# A nanobody interface with a Rubrivirga nucleotidyltransferase domain

The target was a nucleotidyltransferase domain-containing protein from Rubrivirga.

Target sequence: MSTHADPAEDPLVRPLVAQIVAEFDPLRVVLFGSRAAGTARPDSDVDLLVVMPDGTPRRRAMVEIGARLPRPGVGIDLLVTTPAVLAQHGDNPGLVYREILRTGRTLYDAKAAPLLARAVL

Starting nanobody, numbered sequentially rather than by an antibody scheme: DVQLVESGGGLVQAGGSLRVSCAASGRTSSISAMGWFRQAPGKEREFVAAIDWDFGVTYYADSVKGRFTISRDSAKNTVYLQMNSLKPEDTAVYYCAANRVSGGPNIDSQEAYNYWGQGTQVTVSS

This is the structural model for those sequences.
Amino acid sequence: MSTHADPAEDPLVRPLVAQIVAEFDPLRVVLFGSRAAGTARPDSDVDLLVVMPDGTPRRRAMVEIGARLPRPGVGIDLLVTTPAVLAQHGDNPGLVYREILRTGRTLYDAKAAPLLARAVL
Amino acid sequence: DVQLVESGGGLVQAGGSLRVSCAASGRTSSISAMGWFRQAPGKEREFVAAIDWDFGVTYYADSVKGRFTISRDSAKNTVYLQMNSLKPEDTAVYYCAANRVSGGPNIDSQEAYNYWGQGTQVTVSS
């Protein structure tokens, strides 16, 4: 099995996550797709799931976050969900987002933010 | 750093129920998932159930769906596995597992978990 560089340190991914965190205060940011699986080509999309608080209008949040992201030179596939959508059973959107949480790679978690800030200092 | 202690194992007749618990202590604030694995004599450790700590999303192995329920008590840093309709093939040592926020992919894989308990024996007699 080949080893891969930490996706959180990827210069294509890191600025995107930093911008989302700084401007939208998400609960979690999860990388999925080929970059999470270690099979990405240099021109592969960056696939991100952003978990926002309940009450967030998901489609509007997708547009607003997308408009604020820096352009990394590759495509960005952005999905937004909430805890309430994740809790829905038998609902196709909930099943998709739960599967991304199962297989994806967490790049940011709001509950760990104080620990991450200390490590950076 | 994180210590996991399972309890609640024992002997039960087929068709019966049993609840096992796993209490986490130490640096628990960064736990992102907890789960249960089991290992029968002569077999590899296999996934049973997991729960995403923050959102309460649960995952189950096909062999236990509909019979087992994983749940959590965040105030006590404790995860539970309610096992109903028990079968002799459920006999195993049940291990609690946890990971921190840097977790890897595949919440149902042993490789996703950094911390493990010592295990609790569950025996289902016919």
């Amino acid at each position: 099995m080949s080893t891969h560089a930490d996706p959180a340190e990827d210069p294509l991914v890191r600025p995107l996550v930093a911008q989302i965190v700084a401007e939208f205060d998400p609960l979690r940011v999860v990388l999925f797709g080929s970059r999470a699986a270690g099979t990405a080509r240099p021109d592969s999309d960056v696939d991100l799931l952003v978990v926002m608080p309940d009450g967030t209008p998901r489609r509007r949040a997708m547009v607003e976050i997308g408009a604020r992201l820096p352009r990394p030179g590759v495509g960005i596939d952005l999905l937004v969900t909430t805890p309430a959508v994740l809790a829905q059973h038998g609902d196709n959107p909930g099943l998709v987002y739960r599967e991304i949480l199962r297989t994806g790679r967490t790049l940011y978690d709001a509950k760990a933010a104080p620990l991450l800030a200390r490590a950076v200092l | 750093d994180v210590q996991l202690v399972e309890s609640g194992g024992g002997l039960v007749q087929a068709g019966g129920s049993l609840r096992v618990s796993c209490a986490a202590s130490g640096r628990t604030s960064s736990i992102s998932a907890m789960g249960w694995f089991r290992q029968a004599p002569g077999k590899e450790r296999e996934f049973v159930a997991a729960i995403d700590w923050d959102f309460g999303v649960t995952y189950y192995a096909d062999s236990v769906k509909g019979r087992f329920t994983i749940s959590r008590d965040s105030a006590k840093n404790t995860v539970y596995l309610q096992m109903n309709s028990l079968k002799p093939e459920d006999t195993a040592v049940y291990y609690c597992a946890a990971n921190r926020v840097s977790g890897g992919p595949n919440i149902d894989s042993q490789e996703a978990y950094n911390y493990w308990g010592q295990g609790t024996q569950v025996t289902v007699s016919s």

All structures and binding effects described here were computed, and none has been checked by experiment.

## CDR3 and the target's R102–T106 stretch

The first variant combined S102G/G103A/G104R in the binder's CDR3. S102 had no stable partner, G103 grazed target R105 and T106, and binder G104 grazed the target's own G104. Computed binding went up, and the variant became the running best. The new G102 and A103 hydrogen-bonded through their backbones to target R105, and G102 also bonded to the backbone of target T106. Binder P105 settled against target G104 and R105, while R104 found no lasting contact. The loop probably fitted the target's strand better, though no single swap could be credited.

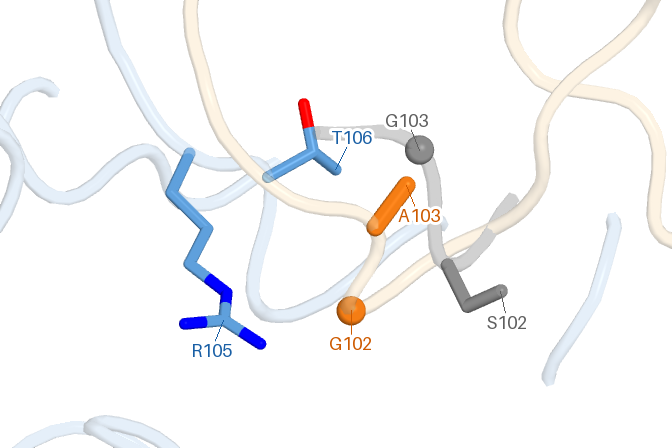
Binder swaps S102G/G103A are shown beside target R105 and T106, with old side chains gray, new ones orange and target residues blue. Throughout, dashed lines are the polar contacts of just the one model drawn; some don't hold up in repeat predictions, and the text doesn't count them.

G102D put a carboxylate on the binder glycine that now bonded to target R105 and T106. The predicted effect was negative. The aspartate held no consistent contact, and binder P105 lost its packing against target R105. Glycine may have allowed a close approach or backbone shape that aspartate could not match.

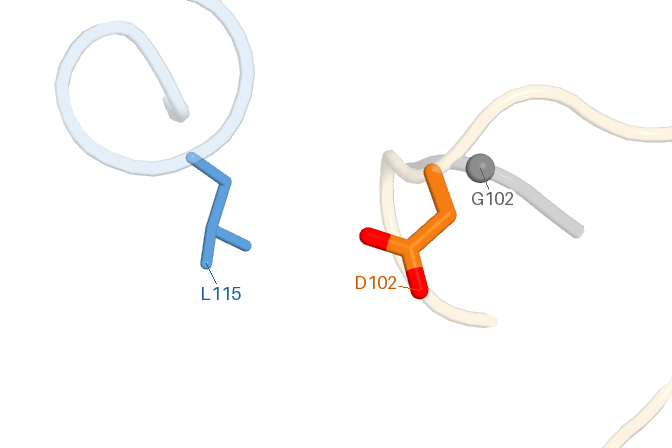
G102D is shown with target L115, the earlier binder superimposed on the new pose.

P105S replaced the binder proline resting on target G104 and R105. Computed binding fell sharply, and the complex could not be modeled reliably. Proline both restricts the backbone and offers a nonpolar ring, so serine may have cost the loop its shape as well as its packing.

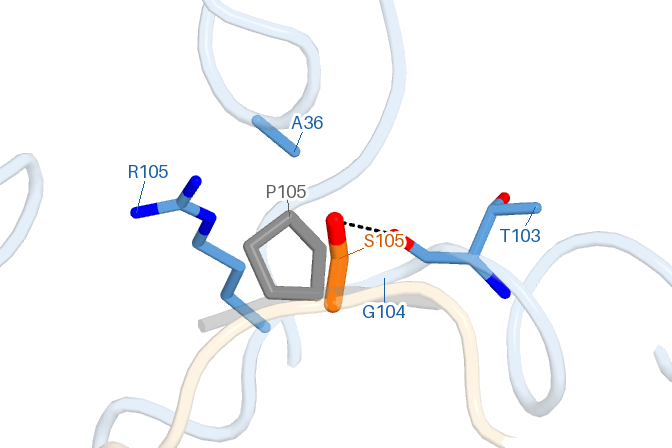
P105S is shown with target A36, T103, G104 and R105.

Binder D108 formed a salt bridge with target R102, and D108W exchanged it for a large aromatic residue. The predicted effect was strongly negative. No dependable binding geometry emerged, so the lost charge pair and the added bulk both remained plausible causes.

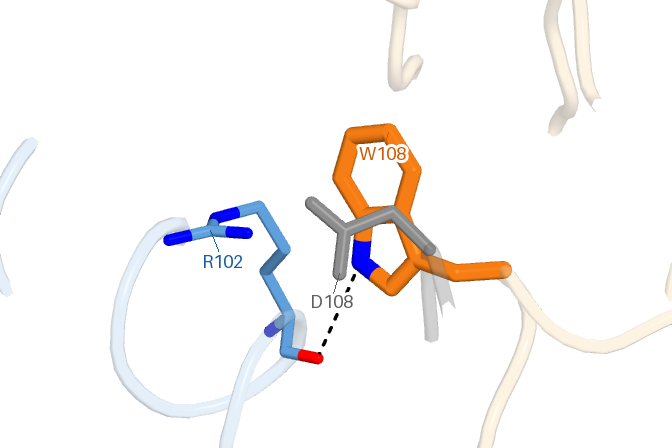
D108W is shown beside target R102.

## The nonpolar patch and its flanks

In CDR2, binder F55 lay against a largely nonpolar patch formed by target L27, R28, V51, P83 and L86. With F55I, computed binding dropped steeply, and the nanobody's placement became uncertain. Isoleucine is also hydrophobic, which suggested that the patch called for the reach or flat face of the phenyl ring.

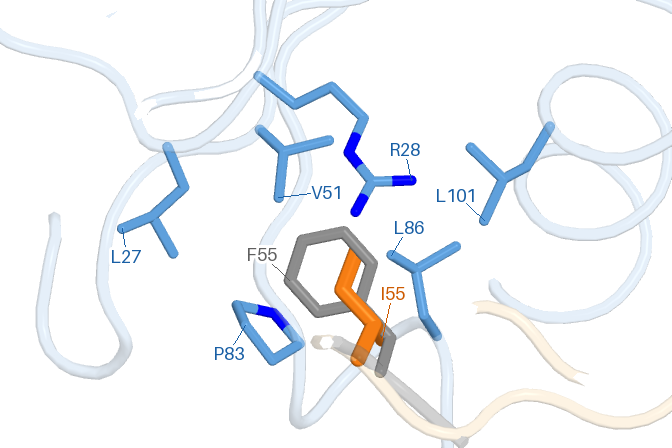
F55I is shown among target L27, R28, V51, P83, L86 and L101.

S30F enlarged a CDR1 serine that only brushed target K111. Computed binding went down by a wide margin. The new ring packed against target A112 and L115, and binder V57 reached target G90, but binder F55 lost touch with target L27. The added contacts may have drawn the nanobody away from a better fit on the patch.

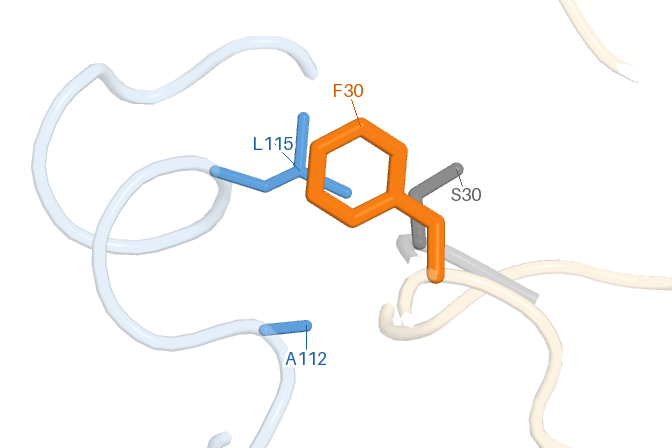
S30F is shown with target A112 and L115.

S32T/Y59R/V101G altered all three binder loops. S32 lightly touched target R28 and D109, Y59 hydrogen-bonded to the backbone of target R98 and leaned on R102, and V101 packed against target T106, Y108 and D109. The predicted effect was large and negative, with no trustworthy model of the complex. An arginine facing target arginines could have been repelled, and glycine would have given up the valine's packing, but these costs could not be separated.

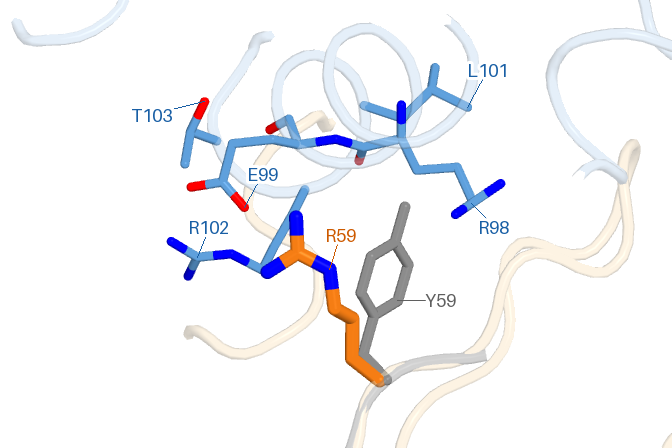
Y59R is shown with target R98, E99, L101, R102 and T103, the variant overlaid on the earlier pose.

F55Q offered a polar amide in place of the binder ring that covered target L27, R28, V51, P83 and L86. Computed binding ended far below that of the running best. The binding mode was unresolved, but a flexible polar side chain was probably a poor partner for leucine, valine and proline.

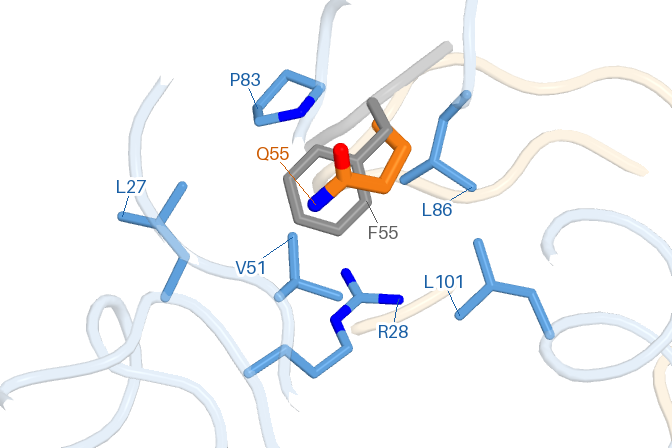
F55Q is superimposed on the earlier pose, with target L27, R28, V51, P83, L86 and L101.

## Around the target's arginines

R104F changed a CDR3 arginine that had no persistent contact with the target. The predicted effect was negative. Phenylalanine found no regular partner either, so the contacts did not explain the result.

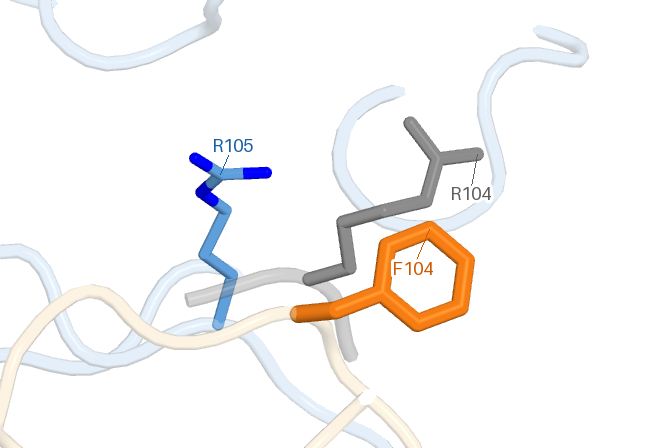
Binder swap R104F is shown with target R105.

F55E introduced an acid where the binder's ring met target R28 and its nonpolar neighbors. Computed binding declined steeply, and no convincing arrangement of the two proteins was found. Any attraction to R28 was presumably outweighed by lost ring packing and the cost of burying a charge.

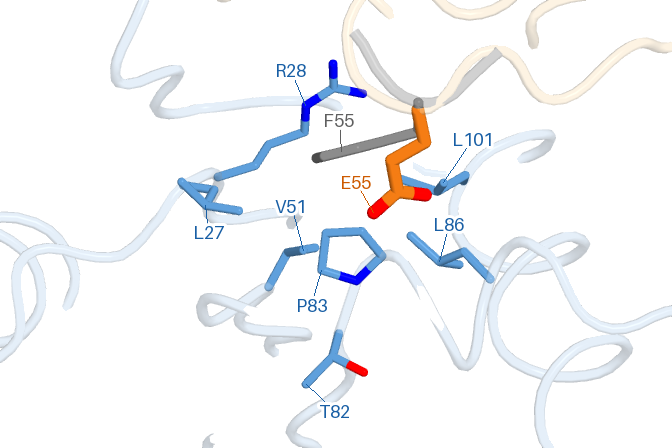
F55E is overlaid on the earlier pose, among target L27, R28, V51, T82, P83, L86 and L101.

V57E/Y59F/N106H changed binder residues along the target's R98–G104 stretch. V57 packed against target R98, Y59 bonded to that residue's backbone and rested on target R102, and N106 skimmed target R102, T103 and G104. The predicted effect was strongly negative, and the new contacts could not be assigned. Removing the tyrosine hydroxyl may have cost a hydrogen bond, although either accompanying swap could also have been responsible.

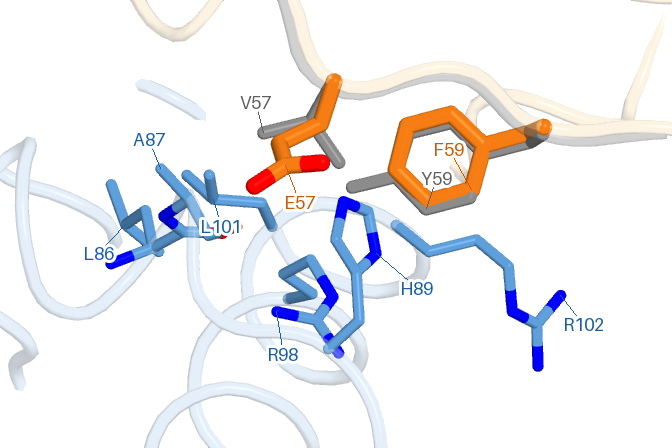
V57E/Y59F is shown on the earlier pose, with target L86, A87, H89, R98, L101 and R102.

## The target's R105–K111 stretch

S32P placed a proline in CDR1, where the serine made only glancing contact with target R28 and D109. Computed binding went up substantially, and this variant, which retained S102G/G103A/G104R, became the running best. P32 touched target R28, T106, D109 and K111 only lightly, so direct contacts hardly accounted for the gain. Proline may instead have held the loop in a shape suited to binding.

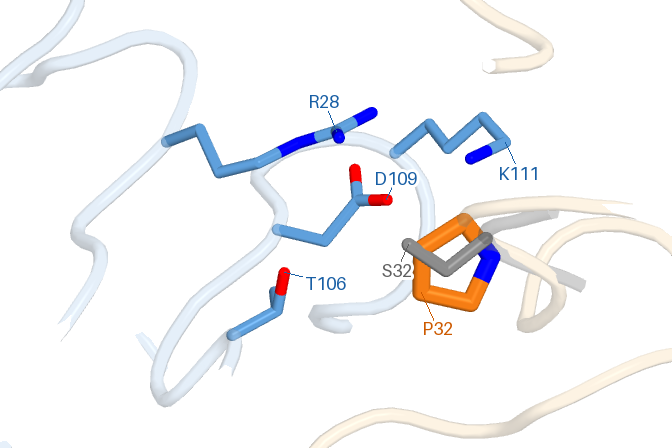
S32P is shown with target R28, T106, D109 and K111.

G102T added a branched side chain to the binder glycine whose backbone bonded to target R105 and T106. A large negative effect was predicted, and the nanobody had no well-defined position. As with aspartate, a side chain here probably interfered with the loop's approach to the strand.

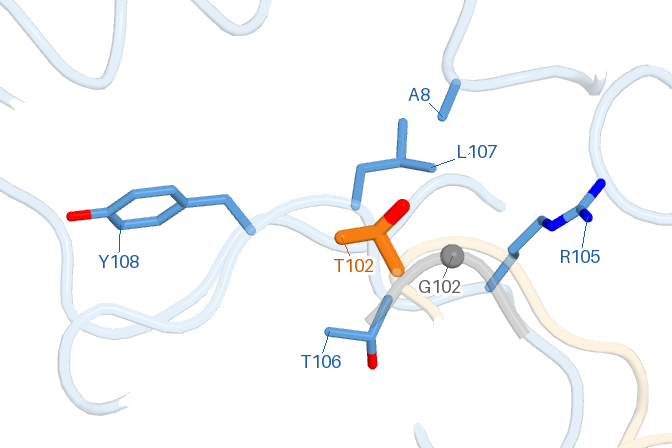
G102T is overlaid on the earlier pose, with target A8, R105, T106, L107 and Y108.

The next variant carried S29R/D54Y/Y59H. Binder S29 grazed target K111 and A112, while D54 formed salt bridges with target R28 and K111 despite lying near the like-charged D109. Binder Y59 engaged target R98 and R102. Computed binding went down heavily. Y54 packed against target L27 and K111 without the salt bridges, H59 kept target R102 but lost the bond to R98, and R29 made only light contacts. Binder N106 gained a backbone bond to target T103, while binder I31 lost its own to target K111. The lost polar interactions likely outweighed the gains, though no swap was tested alone.

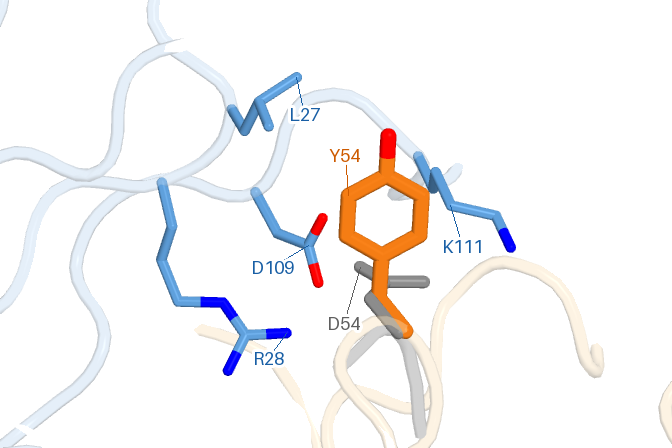
D54Y is shown with target L27, R28, D109 and K111.

## The turn at target G104 and the surface around R28

N106S shortened a CDR3 residue that sat loosely beside target R102, T103 and G104. The predicted effect was strongly negative. Serine hydrogen-bonded to the backbones of target T103 and G104 and packed against T103, but binder G102 lost its bond to target R105. Tightening one part of the loop may have pulled another out of place.

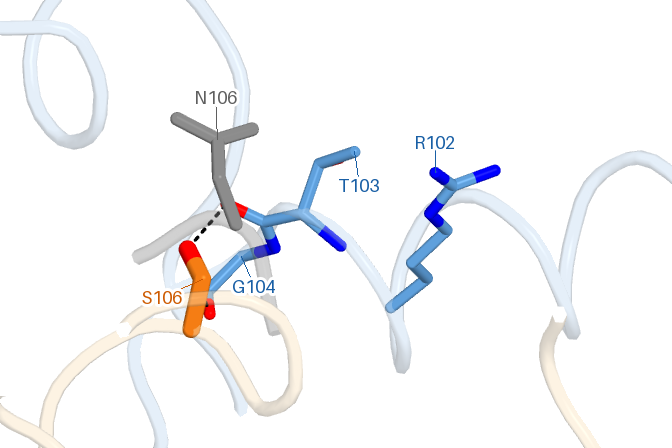
N106S is shown with target R102, T103 and G104.

V101G/P105Y/N106T reworked CDR3, where V101 now lay against target T106, L107 and D109. Binder P105 rested on target G104 and R105, and N106 brushed target R102 through G104. Computed binding fell a long way, leaving no reliable structure to inspect. The loss was consistent with a need for the valine and proline packing, but did not isolate either.

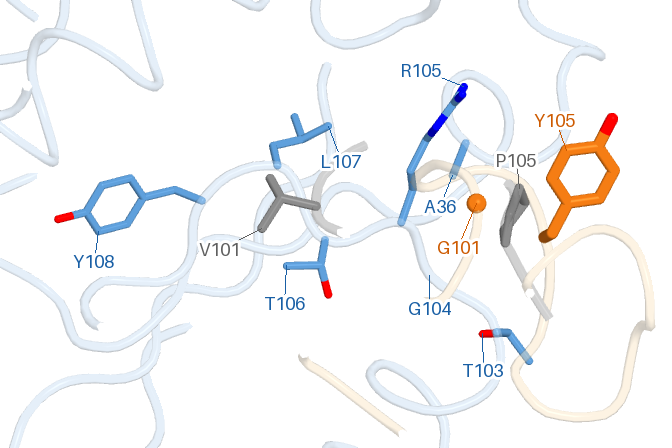
V101G/P105Y is superimposed on the earlier pose, with target A36 and T103 through Y108.

P32Y/D52N/N106D replaced the binder proline lightly touching target R28, T106, D109 and K111, the aspartate paired with target R28, and the asparagine skimming target R102 through G104. The predicted effect was negative and large, and the interface could not be located with confidence. A looser CDR1 and the missing salt bridge were both possible contributors.

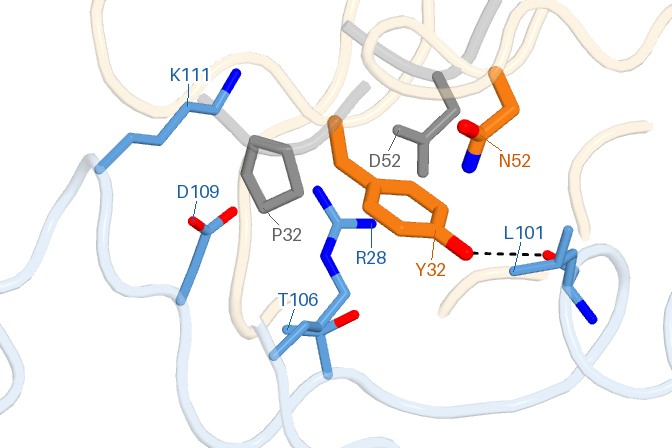
P32Y/D52N is shown with target R28, L101, T106, D109 and K111.

W53F/D54N/F55L made conservative swaps across CDR2. W53 grazed target K111, D54 bridged target R28 and K111, and F55 covered the nonpolar patch. Computed binding dropped sharply, with no credible bound arrangement. Asparagine lacks the charge and leucine the ring, so chemical resemblance may have missed the features that mattered, though each swap's share remained unknown.

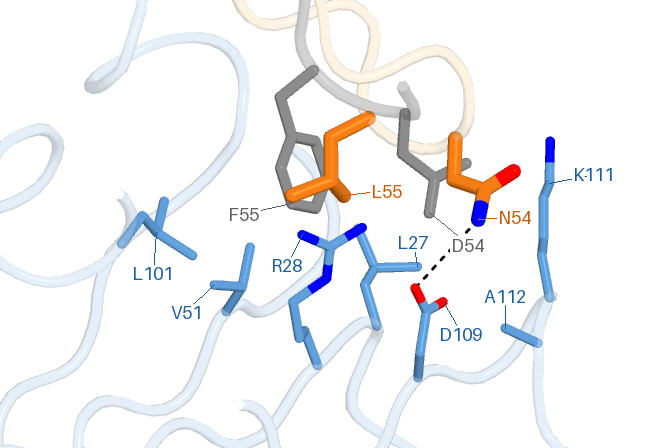
D54N/F55L is shown with target L27, R28, V51, L101, D109, K111 and A112.

## The whole interface

The best design overall carried S32P/S102G/G103A/G104R. Its computed binding was far above that of the starting nanobody, and its interface was modeled with confidence.

Final sequence: DVQLVESGGGLVQAGGSLRVSCAASGRTSSIPAMGWFRQAPGKEREFVAAIDWDFGVTYYADSVKGRFTISRDSAKNTVYLQMNSLKPEDTAVYYCAANRVGARPNIDSQEAYNYWGQGTQVTVSS

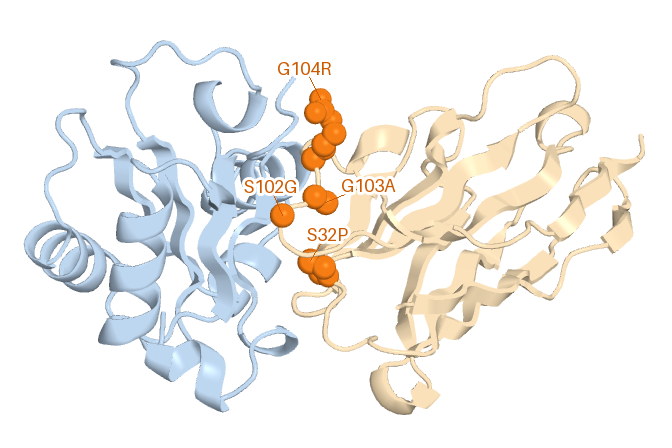
The final complex is shown with the target pale blue, the binder pale orange and the side chains that differ from the start as orange spheres.

The predictions favored a binder that met this target's basic residues with acids and its nonpolar patch with an aromatic ring. Binder D52 paired with target R28, D54 with target R28 and K111, and D108 with target R102, although only D108 was swapped alone. At binder position 55, phenylalanine was strongly preferred to isoleucine, glutamine or glutamate. Nearby, binder V57 and Y59 supplied packing and a hydrogen bond along target R98 and R102, while the backbone of binder I31 held target K111.

Loop shape appeared to matter as well. The models favored proline at binder positions 32 and 105, and glycine at 102, where it and A103 offered backbone hydrogen bonds to the target's strand. Nonpolar V101 and I107 in the binder packed on either side. Binder R104 and N106 fared better than their tested replacements despite making little contact.

The predictions argued against aspartate or threonine at binder position 102, a bulky ring at 30, and combinations that removed the acids. They also cautioned against judging a swap by its new contacts: S30F and N106S each made some, disturbed an existing one, and greatly lowered computed binding.